# Fitting a nanobody to the helices of HipB

An asparagine on a helix near the start of HipB offers an amide that can both donate and accept hydrogen bonds, and the nanobody studied here gathers around it. HipB, the target, is the antitoxin of a type II toxin-antitoxin system from Gammaproteobacteria.

The target sequence: MIYSPKQLANQLLLIRTKNNWTQQDIAAKAGVKQATISNFENDPERCQLQTVFKIMQALQVHMQVSDTALNTMSDEDSW

The starting nanobody: QVQLVESGGGLVQPGGSLRLSCAASGFTISNYIINWYRQVPGQGLEWVTSIYTDGDADYADSVKGRFTVSRDNPKSTVSLQMNSLKPEDTGVYYCMALSAGNKAADHWGQGTQVTVSS

A model of the two together, with the target as the first chain:
């Protein structure tokens, strides 16, 4: 379960690391500068949401949104 | 040489407490996020907690309120205080240091066993 921008950035950084992708690789896929990736990874609270979605798409991940009151089971680990 | 070493594991009764330590050598942790994972027998690696470079922390729902992580950057150590331990907390606990950069750096410890059993 992801509850904060820092938690999201930490998880996305781990994904980038596991895939051996550089910041430059992700920046090229996302259509942003490498500094944008660096700023997101180091200070995600100040990153624009549109930029976050570009980074997620470049990392080949998707966001799912669920309502806790209507969802009695998570399909994902909080990992 | 870069190294992370966990310590403080052991056998404890349900409801007991343990304090794990993660000591870094060959690098400073000030620019690293420190993550704790646990390996439960027969299951994959489970995220437990992360402590960020500014000292803020996040916890898995299963440990929130029972576990507290802290860091001591001058000593290059991180501590995980585990209270109200349950049998389901049994596993091998690993610390992992992660830093951003064009090529990210990750460093893993060898793990310390925690067993919660009556």
């Amino acid at each position: 379960m992801i509850y904060s921008p820092k938690q999201l950035a930490n998880q996305l950084l781990l994904i980038r690391t596991k895939n051996n992708w550089t910041q430059q690789d992700i920046a090229a896929k996302a259509g942003v500068k490498q500094a944008t990736i660096s700023n997101f990874e180091n200070d995600p609270e100040r990153c624009q949401l549109q930029t976050v979605f570009k980074i997620m798409q470049a990392l080949q991940v998707h966001m799912q949104v669920s309502d806790t009151a209507l969802n009695t089971m998570s399909d994902e680990d909080s990992w | 040489q870069v190294q992370l070493v966990e310590s403080g594991g052991g056998l404890v009764q349900p409801g007991g407490s343990l304090r794990l330590s993660c000591a870094a050598s060959g690098f400073t942790i000030s620019n690293y996020i420190i993550n704790w994972y646990r390996q439960v027998p027969g299951q994959g690696l489970e995220w437990v907690t992360s402590i960020y470079t500014d000292g803020d922390a996040d916890y898995a729902d299963s440990v929130k309120g029972r576990f507290t992580v802290s860091r001591d950057n001058p000593k290059s150590t991180v501590s995980l205080q585990m209270n109200s331990l349950k049998p389901e907390d049994t596993g091998v606990y690993y610390c992992m240091a992660l830093s951003a950069g064009n090529k990210a750096a990750d460093h893993w410890g060898q793990g310390t066993q925690v067993t919660v059993s009556s």

Every structure and outcome here comes from prediction, and no binding has been measured. Each mutant is compared with the baseline, the best design so far. Numbering is sequential along each chain rather than by an antibody scheme, and residues belong to the nanobody unless marked as the target's.

## 1. What do glutamine at 52 and serine at 100 do?

Tyr52 to Gln in CDR2, with Ala100 to Ser in CDR3, is predicted to be very harmful. Tyr52 lies against target Lys6 and hydrogen-bonds to the backbone of target Gln7, while Ala100 only grazes HipB. The mutant has no reliable placement. Losing the ring is a plausible cause, though the substitutions cannot be separated.

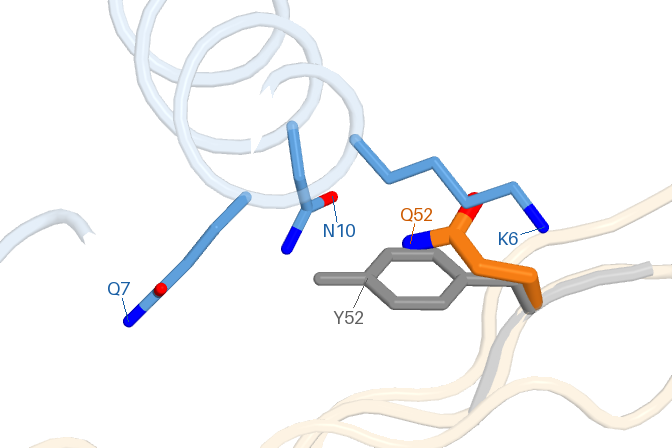
Tyr52 to Gln near target Lys6, Gln7 and Asn10, with the old side chain gray, the new one orange and target residues blue. Here and below, any dashes link polar atoms that lie close in one sampled model; the text counts only contacts that most of the models share.

## 2. How does an acid fare at the tip of CDR3?

Ser99 to Gln with Asn102 to Asp is predicted to be harmless, and the baseline stays. Either residue at 99 just brushes target Leu13. Asn102 engages target Arg16, Thr22, Gln23, Gln24 and Gln34, whereas Asp keeps only the hydrogen bond to Gln34. The contacts do not explain why this costs so little.

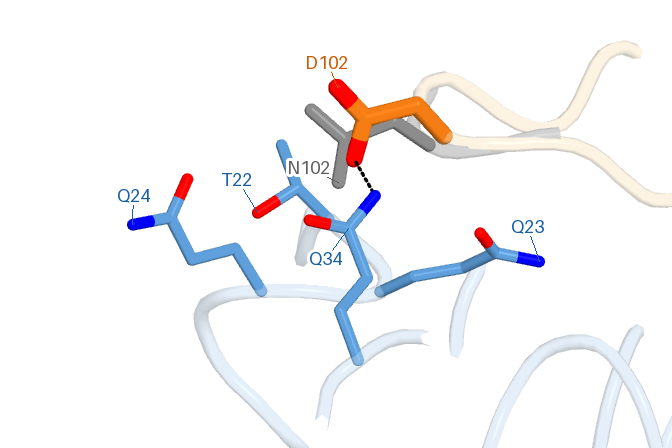
Asn102 to Asp beside target Thr22, Gln23, Gln24 and Gln34.

## 3. What do arginine and proline bring to the loops?

Thr53 to Arg with Ala100 to Pro is predicted to be very helpful, and both enter the baseline. Thr53 in CDR2 has no consistent partner, but the longer Arg hydrogen-bonds to target Asn42. Pro100 settles against target Leu13 and Glu41, which Ala only skims, and its ring may also steady CDR3. Either or both could account for the gain.

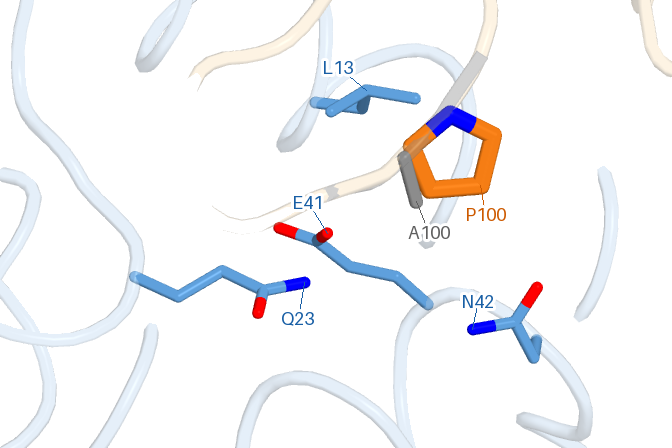
Ala100 to Pro among target Leu13, Gln23, Glu41 and Asn42.

## 4. What happens with larger hydrophobes at 33 and 101?

Ile33 to Phe in CDR1, with Gly101 to Leu in CDR3, is predicted to be harmful. Phe keeps Ile's contact with target Asn10 and adds target Leu13. Leu101 retains the backbone hydrogen bond to target Arg16 but loses the one to target Gln23, and neighboring Asn102 slips off target Thr22. The turn may need glycine's flexibility.

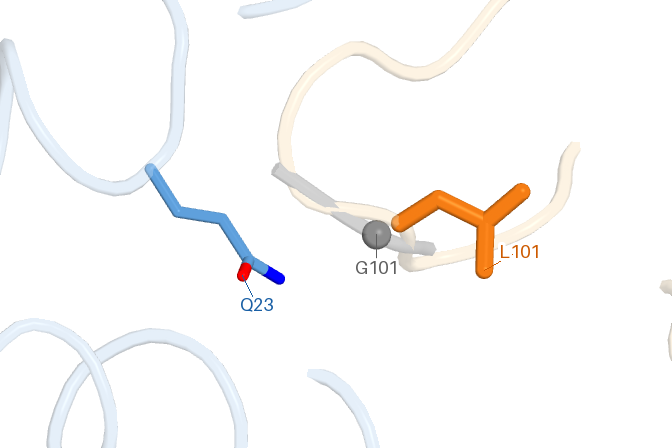
Gly101 to Leu next to target Gln23.

## 5. How does CDR2 respond to less negative charge?

The prediction for Asp56 to Trp with Asp58 to Asn is very harmful, with no dependable pose. In the baseline, Asp56 forms a salt bridge with target Lys6, and Asp58 hydrogen-bonds to target Ser4 and touches target Gln7. Neither replacement is charged, so weaker attraction to the lysine is a reasonable guess.

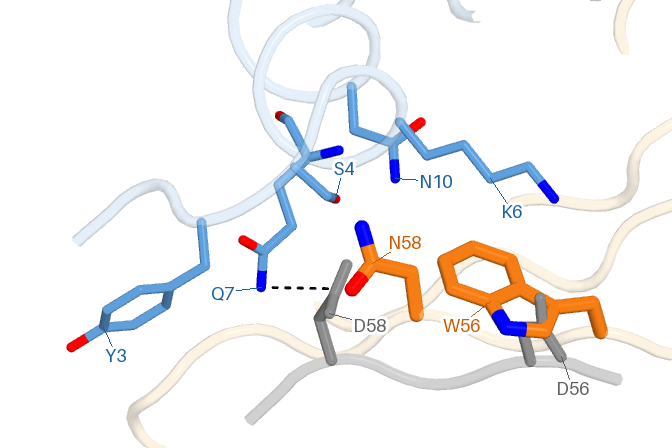
Asp56 to Trp and Asp58 to Asn near target Tyr3, Ser4, Lys6, Gln7 and Asn10.

## 6. What about glycine at 50 and arginine at 52?

Ser50 to Gly with Tyr52 to Arg is predicted to be very harmful, and the complex is left uncertain. Gly lacks the hydroxyl that Ser50 offers target Asn10. Arg replaces a ring lying on target Lys6 and Asn10 with a positive charge, which the lysine may repel.

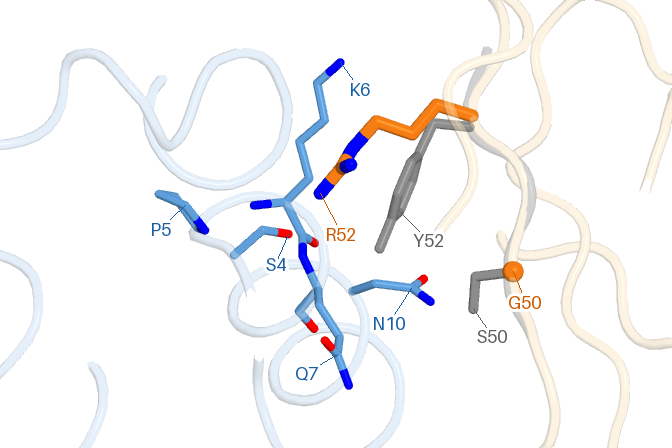
Ser50 to Gly and Tyr52 to Arg by target Ser4, Pro5, Lys6, Gln7 and Asn10.

## 7. How do glutamine at 33 and tryptophan at 100 sit?

Ile33 to Gln with Pro100 to Trp proves very harmful in the prediction. Gln33 hydrogen-bonds to target Asn10, but Trp100 leaves proline's spot on target Leu13 and Glu41 for target Asn42. The nanobody shifts, breaking the bonds from Asn35 to target Asn10 and from Tyr52 to target Gln7. Tryptophan may simply be too large here.

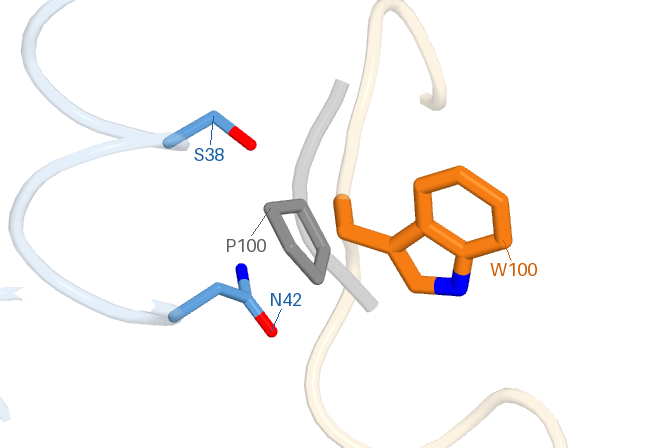
Pro100 to Trp near target Ser38 and Asn42.

## 8. What if alanine returns to 100, with aspartate at 102?

Pro100 to Ala with Asn102 to Asp is predicted to be very harmful. The contacts say little about why: Ala still meets target Leu13 and Glu41, and Asp keeps most of Asn's bonds. Since Asp102 was tolerated in mutant 2, the loss of proline's rigidity is the likelier cause.

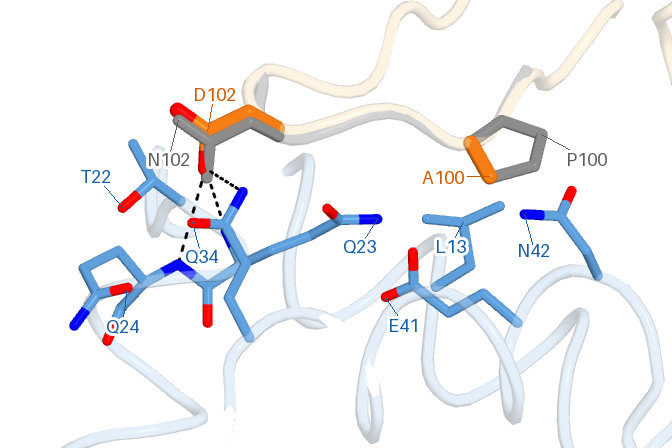
Pro100 to Ala and Asn102 to Asp with target Leu13, Thr22, Gln23, Gln24, Gln34, Glu41 and Asn42.

## 9. What do modest changes late in CDR3 do?

Together, Lys103 to Arg and Ala105 to Thr are predicted to be very harmful. Lys103 rests on target Thr22, while Arg only skims target Gln34 in an altered pose. Neither residue at 105 holds a steady contact with HipB, so any effect of the branched threonine is probably on loop shape.

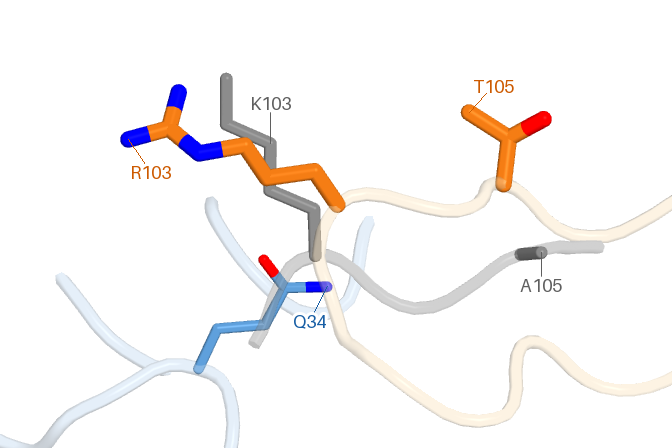
Lys103 to Arg and Ala105 to Thr, with target Gln34.

## 10. How does the CDR3 turn take histidine and arginine?

Pro100 to His with Gly101 to Arg is predicted to be very harmful, giving no credible pose. The baseline pair rests on target Leu13 and Glu41 and makes backbone bonds to target Arg16 and Gln23. Proline and glycine have unusual backbone preferences, and larger residues may not reproduce their turn.

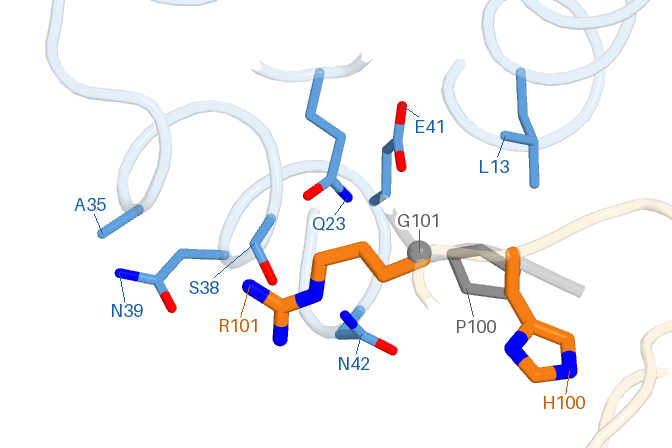
Pro100 to His and Gly101 to Arg amid target Leu13, Gln23, Ala35, Ser38, Asn39, Glu41 and Asn42.

## 11. What do methionine and glycine do beside the target's lysine?

Tyr52 to Met with Asp54 to Gly is predicted to be very harmful, again without a settled pose. Met is hydrophobic but lacks tyrosine's flat ring and hydroxyl, and Gly cannot make Asp54's salt bridge to target Lys6. The lysine seems to suit aromatic and acidic neighbors.

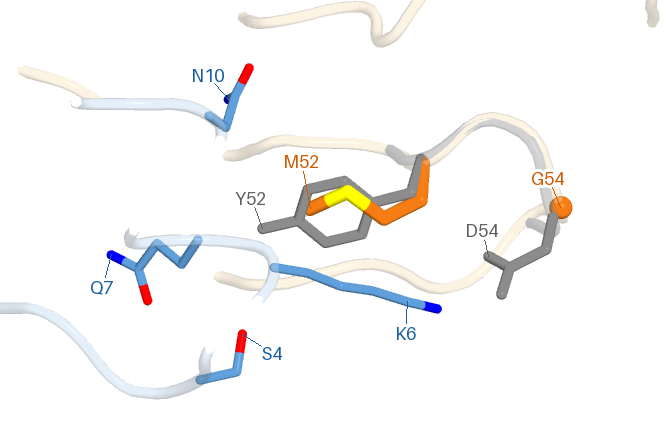
Tyr52 to Met and Asp54 to Gly near target Ser4, Lys6, Gln7 and Asn10.

## 12. What does extra length do at 102 and 106?

Lengthening both side chains, Asn102 to Gln and Asp106 to Glu, is predicted to be harmful. Gln keeps most of Asn's contacts and adds a hydrogen bond to target Thr22. Glu stays on target Thr17 and gains a salt bridge to target Lys18. These gains leave the decline unexplained, although longer side chains generally cost more to hold still.

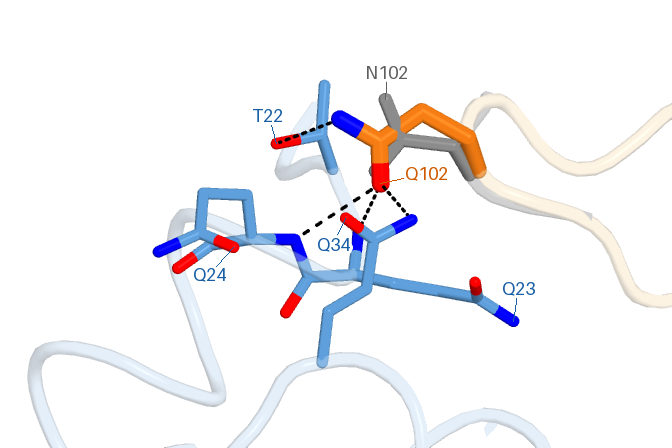
Asn102 to Gln among target Thr22, Gln23, Gln24 and Gln34.

## 13. And with amides at both positions?

Asn102 to Gln with Asp106 to Asn is predicted to be very harmful. Gln again preserves most contacts, and Asn106 hydrogen-bonds to target Thr17, where Asp rests. Only position 106 differs from mutant 12, so Asn does worse than Glu in this setting, perhaps because it misses target Lys18.

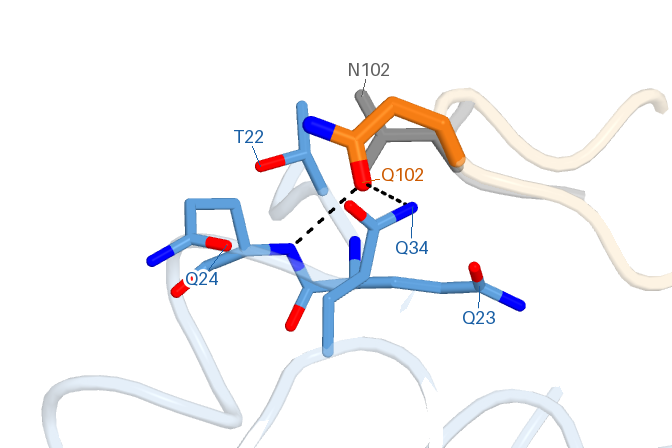
Asn102 to Gln, shown with target Thr22, Gln23, Gln24 and Gln34.

## 14. What follows from enlarging 50 and shrinking 98?

Ser50 to Tyr with Leu98 to Val is predicted to be very harmful, and the pose changes. Tyr leans on target Lys6 and Asn10 without serine's hydrogen bond to the latter. In CDR3, Leu98 spans target Leu13, Leu14 and Thr17, but Val reaches only Leu13, probably leaving that nonpolar patch underfilled.

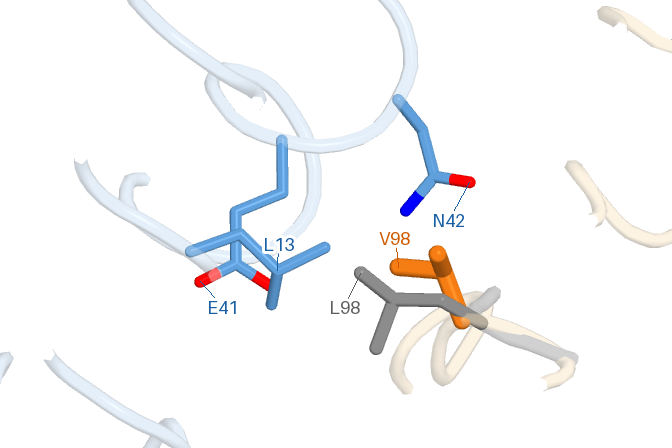
Leu98 to Val near target Leu13, Glu41 and Asn42.

## 15. How do aspartate at 99 and leucine at 104 fare?

Ser99 to Asp with Ala104 to Leu is predicted to be very harmful, and no trustworthy complex emerges. Ser99 hardly contacts target Leu13, while Ala104 sits against target Thr17. Leucine may crowd that helix, or the new charge may disturb the loop.

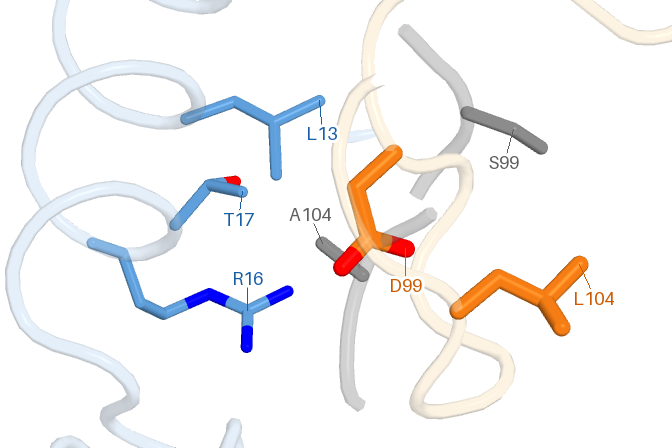
Ser99 to Asp and Ala104 to Leu beside target Leu13, Arg16 and Thr17.

## 16. What about lysine at 53 and glycine at 104?

Arg53 to Lys with Ala104 to Gly is predicted to be harmful. In a changed pose, Lys keeps the positive charge but loses the hydrogen bond to target Asn42, and Gly loses alanine's contact with target Thr17. Arginine's reach and alanine's methyl group may both matter.

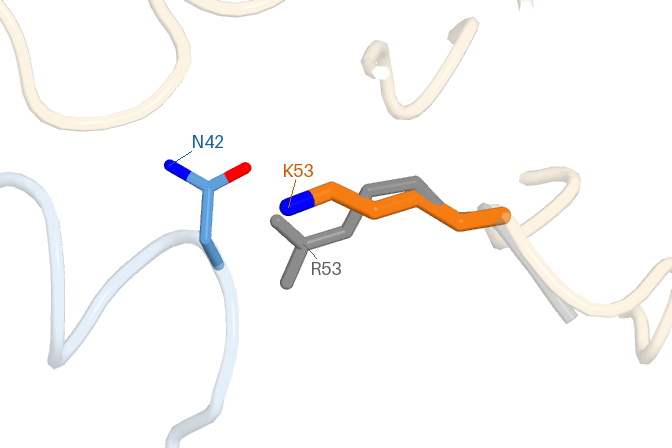
Arg53 to Lys next to target Asn42.

## 17. How do arginines sit at 103 and 106?

Lys103 to Arg with Asp106 to Arg is predicted to be harmless, leaving the baseline unchanged. Arg103 stays on target Thr22, while Arg106 hydrogen-bonds to target Thr17 and lies along target Lys18. Position 106 thus seems not to require an acid. Arg103 being tolerated here also casts suspicion on Thr105 in mutant 9.

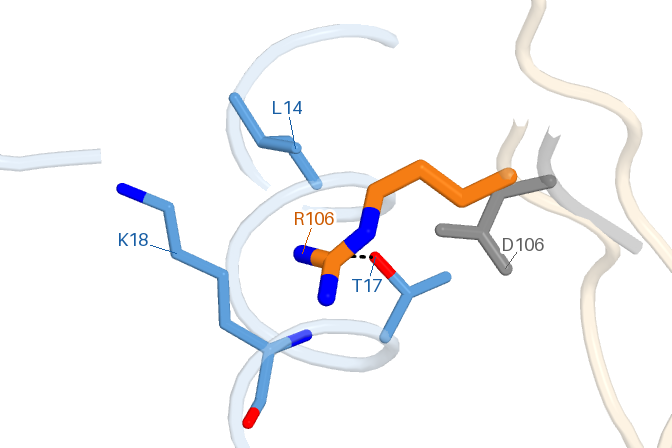
Asp106 to Arg by target Leu14, Thr17 and Lys18.

## 18. What do polar changes at the edge of the interface do?

Ser99 to Gln with Ala105 to Ser is predicted to be helpful, and this mutant becomes the baseline. Gln99 only brushes target Leu13, as Ser did, and position 105 still has no steady partner. The contacts offer no explanation, so the benefit may lie in the conformation of CDR3.

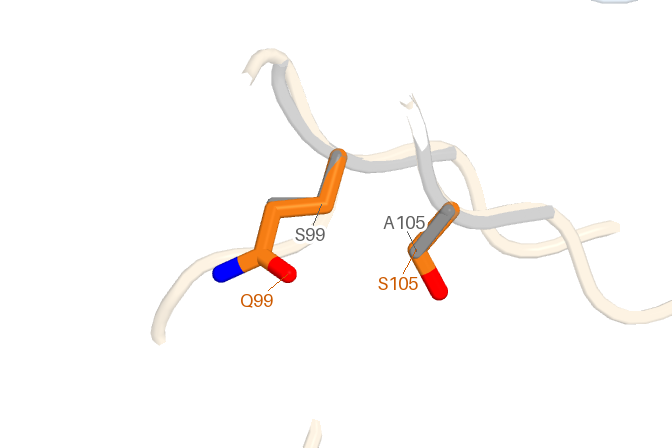
Ser99 to Gln and Ala105 to Ser, with no target residue close enough to draw.

## 19. What happens with valine at 100 and serine at 102?

Pro100 to Val with Asn102 to Ser is predicted to be very harmful. Val touches target Leu13 and Glu41 but loses proline's contact with target Asn42. Ser keeps backbone bonds to target Arg16 and Gln23, yet no longer reaches target Thr22, Gln24 or Gln34. A looser turn and a shorter side chain could each contribute.

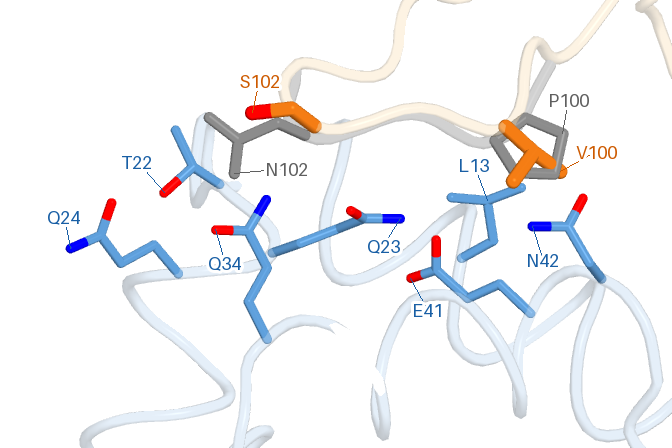
Pro100 to Val and Asn102 to Ser with target Leu13, Thr22, Gln23, Gln24, Gln34, Glu41 and Asn42.

## What does HipB want from a binder?

The best design is mutant 18, carrying Thr53 to Arg, Ser99 to Gln, Ala100 to Pro and Ala105 to Ser. It is predicted to be much better than the start, with moderate confidence in its interface.

Its sequence: QVQLVESGGGLVQPGGSLRLSCAASGFTISNYIINWYRQVPGQGLEWVTSIYRDGDADYADSVKGRFTVSRDNPKSTVSLQMNSLKPEDTGVYYCMALQPGNKASDHWGQGTQVTVSS

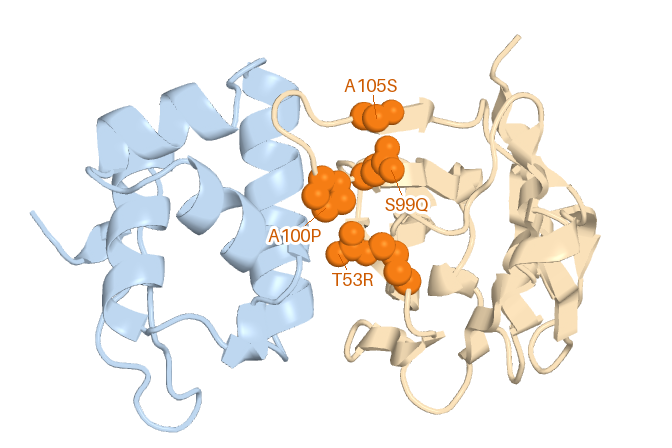
The final complex, with HipB pale blue, the nanobody pale orange and side chains that differ from the start as orange spheres.

Because substitutions came in pairs, the preferences of single positions are inferences. Around target Asn10, the predictions favor hydrogen-bonding side chains at 35 and 50, with Ile33 alongside. Around target Ser4, Lys6 and Gln7, they favor Tyr52 and the aspartates at 54, 56 and 58, while Arg53 reaches target Asn42.

In CDR3, they favor Leu98 across target Leu13, Leu14 and Thr17, and a small Ala104 against that threonine. Pro100, Gly101 and Asn102 form the preferred turn, fitting against target Leu13 and Glu41 and bonding to target Arg16, Gln23, Gln24 and Gln34. Positions 99, 103, 105 and 106 allow some variation, depending on the substitution and its partner.

The predictions argue against removing the CDR2 ring or acids, replacing the proline, and adding bulk at 50, 101 or 104. They also show that an extra hydrogen bond or salt bridge does not by itself make a better design.